Scientist: The target is a bacterial transposase IS116/IS110/IS902 C-terminal domain-containing protein.

Target sequence: MLAASIESIKSLQSQLKKLDQSIARVLDGIPNTLQSVPGIGPVLAAGILSEIGDIHRFKDQASLAKYAGLTWSKHQSGKFEADARKMIRSGNRYLRYYLIEAANSVQRNLPEYRAYYQQKYREVNKHQHKRALALTARKLVRMVDALLRNNQLYTPERPVKHT

Starting minibinder: DRERRRIRLRIRILVRLQIRRDPSAVPRLRPFFRPFFGSNPPLDPAEAAAEFEAVVADYRRELEEARR

Modelled complex:
């Protein structure tokens, strides 16, 4: 196989389509609420589920984030690059990848997540996108944990009257 | 090569979901992946087969460690 022809690329894309259809069929047989989140499709939902397994093996959302390697030193002088390196070495790189990809999609579809992403993007001068996505993925872990642990459908937050 | 990486990820997802449901499913899964191993795909059939077996071995190890 060589990237020498468009036909080779089309064959790969056809294989991806077949695999995605198979993933969707398997996922239909597994109760989960992740796809209720705008921006999380079948492949990302399946990827997250395949790496998490039983959500109850994690004590809380912080334990899940640590397993994904989406945690940073508490008071490191904010050197994101150093923390990102530690994150790569410690944790499930597949789950981290799916959560970062999901965060990118979710921030394009949900105003709360877009605002959070944009805030984090503007806080620094270097590695803006990569940092903002990683932090948005960390925020997304809280939602993923809640949805899976409580079997909840995603519900848009609504303002409540304050008195 | 992005497409090949994407295919490998999907193989990993399918294998892990199916083994979790039924650990004895591996022999039945191999025929399902045969179209990705031996037909005229851009993915090297040896790469796809190696990825399948690596995913199986890795996940079985993970499950065994969790039982401790």
């Amino acid at each position: 196989m060589l990237a020498a022809s468009i036909e080779s690329i089309k064959s790969l894309q056809s294989q991806l389509k077949k695999l995605d259809q198979s993933i969707a069929r398997v996922l239909d047989g597994i109760p989960n609420t992740l796809q209720s989140v705008p921006g999380i499709g079948p492949v990302l939902a399946a990827g997250i589920l395949s790496e998490i397994g039983d959500i109850h093996r994690f004590k809380d959302q912080a334990s899940l984030a640590k397993y994904a390697g989406l945690t940073w030193s508490k008071h490191q002088s904010g050197k994101f690059e150093a923390d990102a390196r530690k994150m790569i070495r410690s944790g499930n790189r597949y789950l981290r990848y799916y959560l970062i990809e999901a965060a990118n999609s979710v921030q394009r579809n949900l105003p709360e997540y877009r605002a959070y992403y944009q805030q984090k993007y503007r806080e620094v001068n270097k590695h803006q996108h990569k940092r903002a996505l990683a932090l948005t993925a960390r925020k997304l872990v809280r939602m993923v944990d809640a949805l899976l642990r409580n079997n909840q459908l995603y519900t848009p937050e609504r303002p409540v009257k304050h008195t | 090569d992005r497409e090949r990486r994407r295919i490998r990820l999907r193989i990993r997802i399918l294998v892990r979901l199916q083994i979790r449901r039924d650990p004895s499913a591996v022999p039945r899964l191999r025929p399902f992946f045969r179209p990705f191993f031996g037909s005229n795909p851009p993915l090297d059939p040896a790469e796809a087969a190696a990825e399948f077996e690596a995913v199986v071995a890795d996940y079985r190890r993970e499950l065994e460690e969790a039982r401790r």

Colleague: All the structures are modelled, and the effects on binding are predicted from them rather than measured.

Scientist: What does L9K+F36H do to the binder?

Colleague: Predicted binding is about the same, so the starting design remains the baseline. In helix 1, K9 keeps leucine's contact with target Y97 but loses Y94. In helix 2, F36 lies against target Q15 and L19, whereas the more polar histidine only grazes K18. The contacts don't explain why these losses are tolerated.

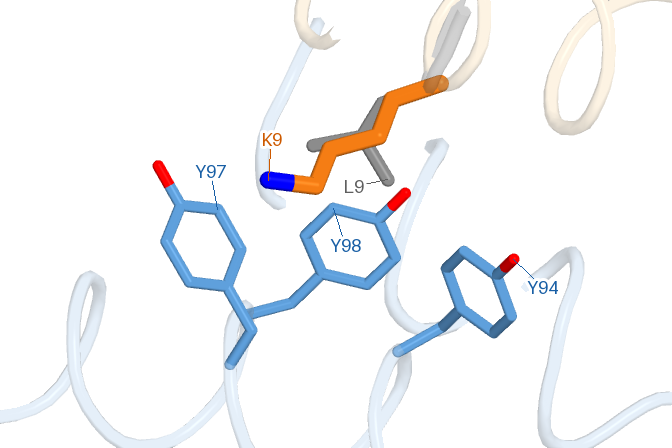
L9K near target Y94, Y97 and Y98, with the old side chain gray, the new one orange and target residues blue. The close-ups each come from a single predicted structure, whose polar contacts are dashed; the description keeps to bonds found in a majority of the models.

Scientist: How about L17I+R20Y, further along helix 1?

Colleague: The pair is predicted to be harmless, but isn't kept. Isoleucine covers the same largely nonpolar patch as leucine: target V26, I30, A46, L49 and S50. Y20 trades arginine's hydrogen bonds to the target backbone at L49 and G53 for broader packing on I30, L49 and G53, which may compensate.

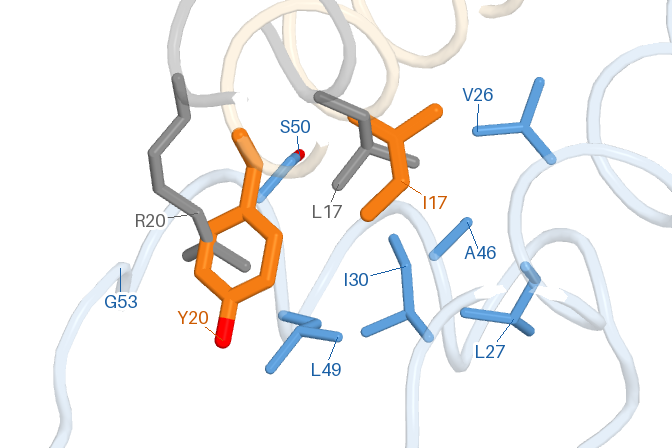
L17I+R20Y with target V26, I30, A46, L49, S50 and G53.

Scientist: And R4E+R8L+Q18A+P27E?

Colleague: That is computed to be neutral, and the baseline stays. Binder positions 8 and 27 have no lasting target contact before or after. E4 settles against target L12, while the short A18 nearly loses touch with target V26.

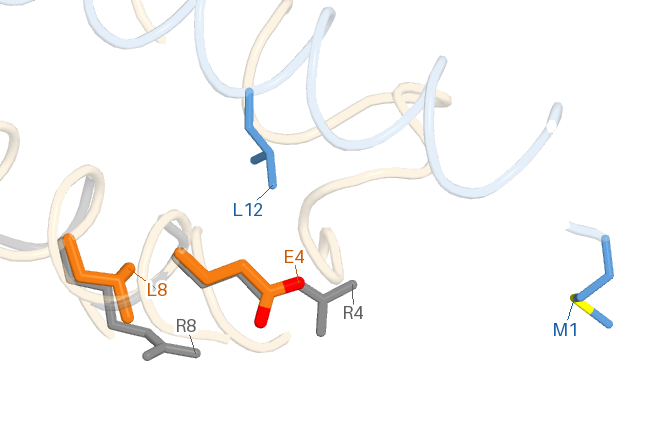
R4E+R8L with target M1 and L12.

Scientist: What happens with L9R+R21Q+F36I+P42A?

Colleague: Predicted binding is stronger, and this variant becomes the baseline. R9 gives up leucine's contact with target Y94, but lies against Y97 and Y98 and hydrogen-bonds to Y97; arginine offers tyrosines both a packing surface and hydrogen-bond donors. Where R21 had no stable partner, Q21 bonds to the backbone of target G29 and touches I30. I36 keeps target Q15 and L19 and adds K18, while A42, in the binder's loop, loses most of proline's packing. No mutation can be credited individually.

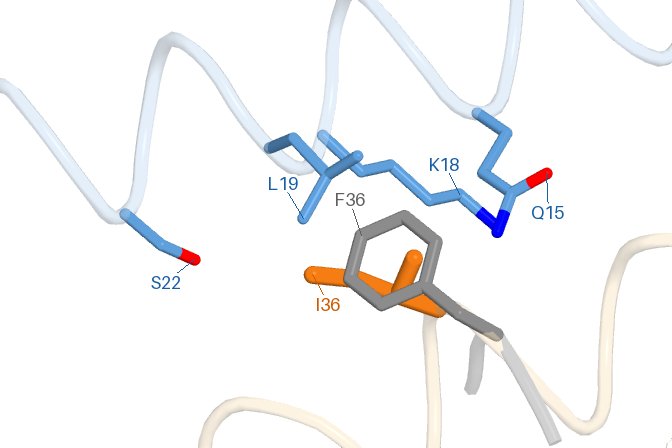
F36I near target Q15, K18, L19 and S22, with the old binder laid onto the new pose.

Scientist: From there, what about I13V+R20Q?

Colleague: Predicted binding hardly changes, so neither is adopted. Valine is smaller but still nonpolar, and keeps isoleucine's contacts with target I23, A46, G47 and Y98 while adding S50. Q20 replaces arginine's contact with target G53 with hydrogen bonds to the backbone of L49 and S50.

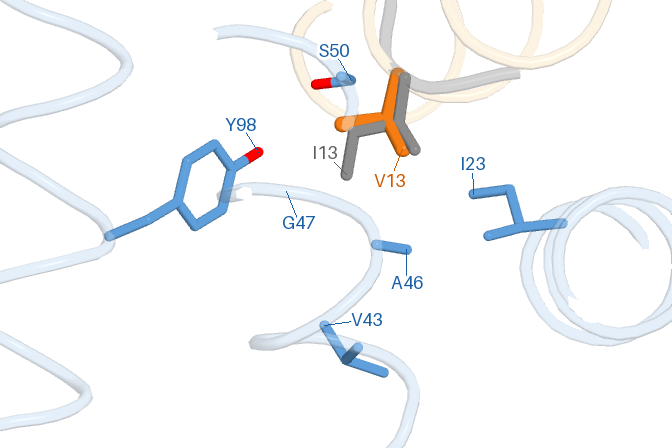
I13V among target I23, A46, G47, S50 and Y98.

Scientist: How does I13T+I36L+N40S+A66L fare?

Colleague: It is a poorer predicted binder and is dropped. T13 hydrogen-bonds to target Y98, but places a hydroxyl by nonpolar I23 and A46, which may be costly. S40 loses asparagine's packing on target L12 and Q15 and its hydrogen bond to Q15, another possible cause. L36 still touches target Q15 and L19, and L66, in helix 3, newly reaches target R57.

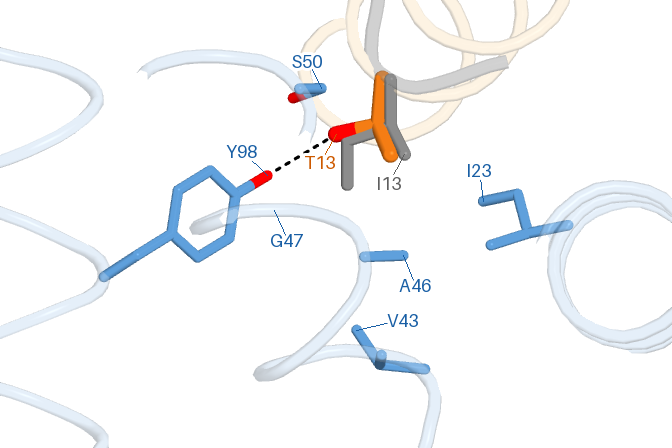
I13T among target I23, A46, G47, S50 and Y98.

Scientist: What comes of R8F+Q18S in helix 1?

Colleague: It is predicted to improve binding greatly, and both mutations join the baseline. The contacts offer little explanation: position 8 has no consistent target partner either way, and position 18 only brushes target V26. Elsewhere, binder R10 gains packing on target D20, and binder R9 loses target Y98.

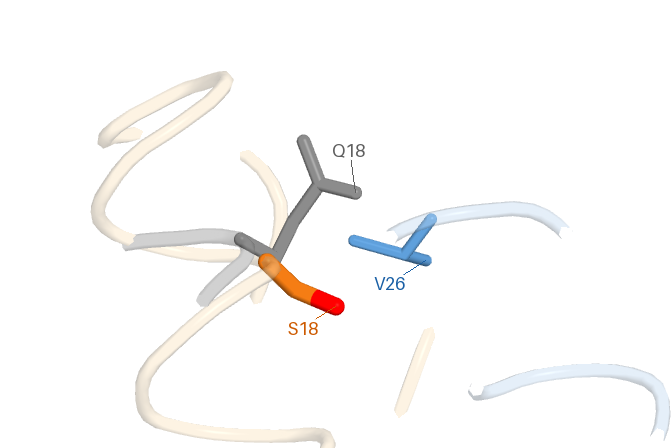
Q18S beside target V26.

Scientist: And I13K+R20A+Q21I+E62K?

Colleague: Predicted binding is far weaker, so the baseline holds. The variant can't be placed reliably on the target, leaving its contacts unknown. Lysine at 13 would put a charge into the nonpolar site by target I23 and A46. A20 and I21 lack the side-chain donors that bonded to the target backbone, and K62 reverses the charge that paired with target R57. Any of these could contribute.

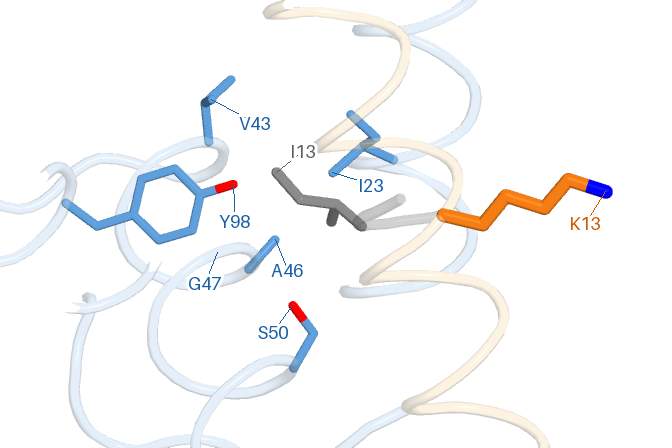
I13K with target I23, V43, A46, G47 and Y98.

Scientist: What is the effect of R4I+P45R?

Colleague: It is computed to be unfavorable and isn't kept. Neither original residue holds onto the target; I4 now skims target L12, and R45, in helix 3, stays unengaged. The cost may be indirect, since binder N40 exchanges its hydrogen bond and packing with target Q15 for contact with L12.

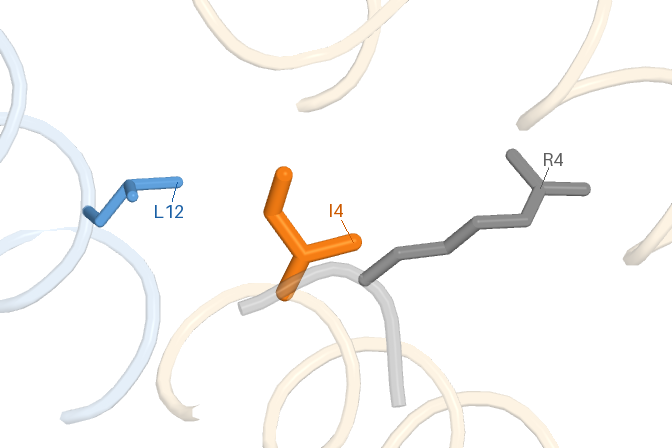
R4I near target L12.

Scientist: How about E3Y+R12F+S39A+E62Y?

Colleague: This is a much poorer predicted binder, and it is set aside. Y3 extends beyond target L12 to I9, Q13 and L16. However, F12 loses arginine's salt bridge to target E51, Y62 loses glutamate's to target R57, and A39 loses serine's hydrogen bond to target Q15. Binder I13 also slips off target I23. The added packing apparently can't make up for these losses.

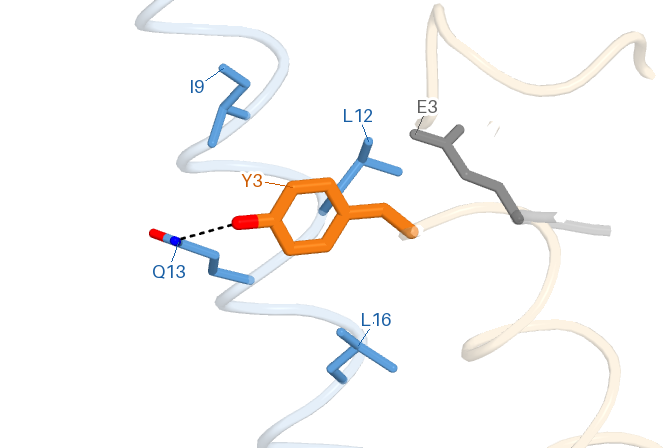
E3Y with target I9, L12, Q13 and L16.

Scientist: What does L14E+R16W+F32N+E62Y do?

Colleague: It is predicted to impair binding severely, so none of it carries forward. W16 still rests on target S50 and E51, but without arginine's backbone hydrogen bond and salt bridge. E14 hydrogen-bonds to target S22 but gives up leucine's packing on I23, and N32 loses phenylalanine's hold on target K18, L19 and S22. Y62 replaces the salt bridge to target R57 with packing and hydrogen bonds. Lost charge pairing and lost nonpolar contact may both matter.

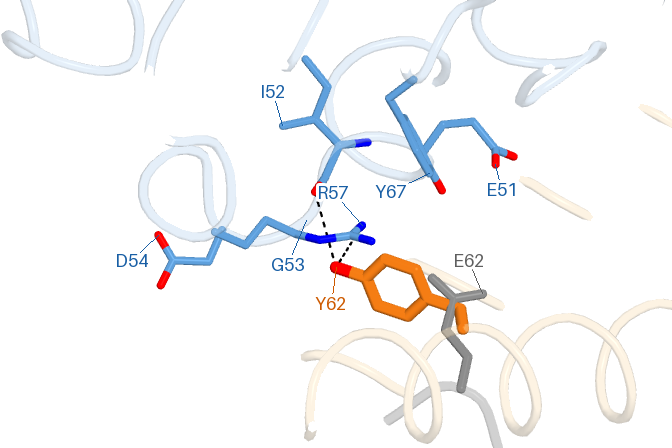
E62Y near target E51, I52, R57 and Y67.

Scientist: And R20H+E62K?

Colleague: Predicted binding is much weaker, and the pair is rejected. R20's hydrogen bond to the backbone of target G53 and E62's salt bridge to target R57 both vanish, and neither replacement finds a partner. Earlier variants tolerate tyrosine or glutamine at 20, and even loss of that bridge. The trouble may be leaving both positions without any contact, or bringing a positive charge near target R57.

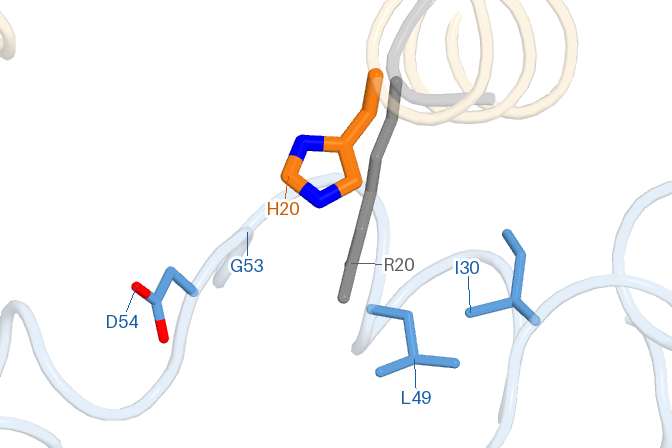
R20H with target I30, L49, G53 and D54.

Scientist: What about R12V+R16L+F33V+S39K?

Colleague: The combination is predicted to be very harmful, and the baseline stands. No dependable bound arrangement emerges, so only the old contacts offer clues. Binder R12 and R16 both pair with target E51, which valine and leucine cannot do. F33's packing on target L19 and S39's hydrogen bond to target Q15 are also at risk.

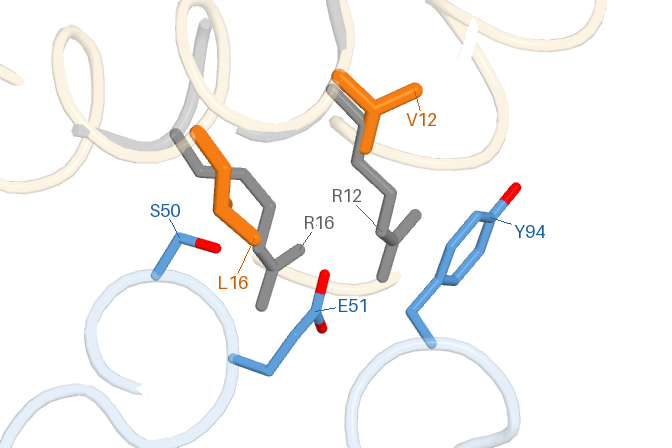
R12V+R16L with target S50, E51 and Y94.

Scientist: How does I7V+G38A compare?

Colleague: Predicted binding is essentially unchanged, and so is the baseline. In helix 1, I7 sits against target L12, L16 and L19, while the shorter valine only brushes L16 and L19. Binder P41 picks up target L12, perhaps offsetting that. Position 38 stays out of steady contact.

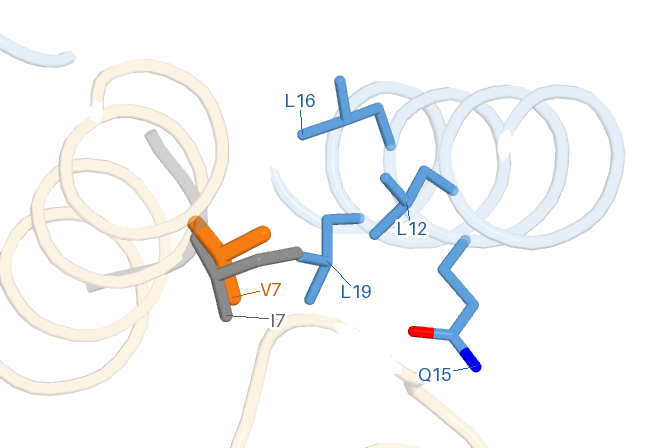
I7V beside target L12, Q15, L16 and L19.

Scientist: What happens with R9S+I13H?

Colleague: Predicted binding is far weaker, so neither mutation is retained. The modelled placement is too uncertain to show new contacts. Serine is probably too short to reach target Y97 as arginine does, and histidine may be too bulky and polar for isoleucine's site among target I23, A46, G47 and Y98. That fits the poorer variants with threonine or lysine at 13, though none isolates the position.

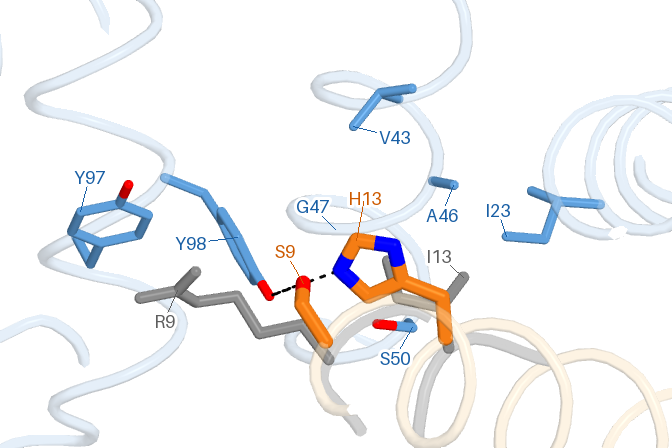
R9S+I13H with target I23, A46, G47, Y97 and Y98.

Scientist: And I7V+S18N+Q21M+I36H?

Colleague: That is computed to be highly unfavorable, and it is discarded. M21 keeps contact with target I30 but loses glutamine's hydrogen bond to G29, and H36 loses isoleucine's packing on target Q15 and L19. V7 retains only target L16, and N18 remains at the edge of target V26. Since V7 and H36 each appear in a neutral variant, the cost may come from N18, from M21 or from several losses adding up.

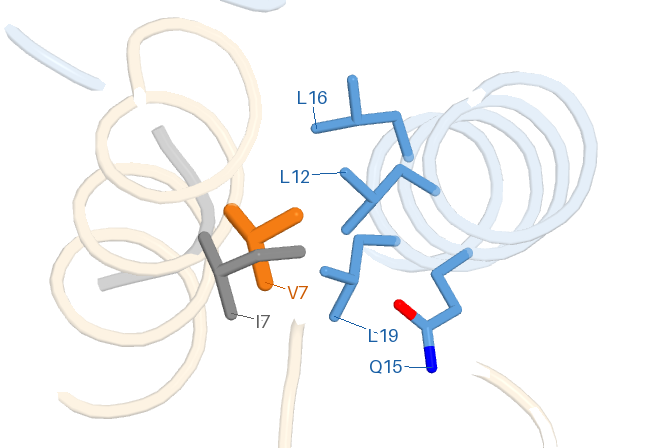
I7V near target L12, Q15, L16 and L19.

Scientist: Which design is best overall?

Colleague: The one carrying L9R+R21Q+F36I+P42A and R8F+Q18S. It is a far better predicted binder than the start, and its interface is modelled with confidence.

Final sequence: DRERRRIFRRIRILVRLSIRQDPSAVPRLRPFFRPIFGSNPALDPAEAAAEFEAVVADYRRELEEARR

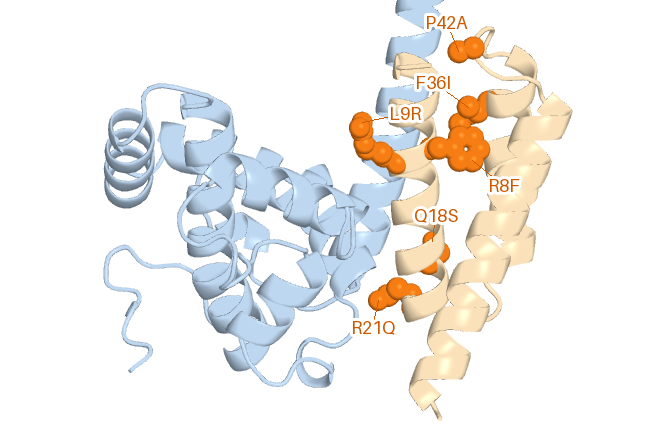
The whole final complex, with the target pale blue, the binder pale orange and the side chains that differ from the start as orange spheres.

Scientist: So what does this target want from a binder?

Colleague: The predictions favor aliphatic side chains at binder positions 7, 13, 14 and 17 of helix 1, covering target L16, L19, I23, A46 and L49. Arginines flank them: R10 pairs with target D20, R12 and R16 pair with target E51, and R9 bonds to target Y97. Positions 20 and 21 suit side chains that reach the target backbone, such as arginine and glutamine, although tyrosine's packing also serves at 20.

Beyond helix 1, they favor nonpolar residues at 32, 33 and 36 against target L19, hydrogen-bonding ones at 39 and 40 for target Q15, and glutamate at 62 opposite target R57. Binder F8 and S18 are favored as a pair, for reasons the contacts don't reveal.

The predictions argue against polar or charged residues at 13, nonpolar replacements for R12 and R16, and lysine at 62. Each of these is an inference, because every variant changes several positions at once.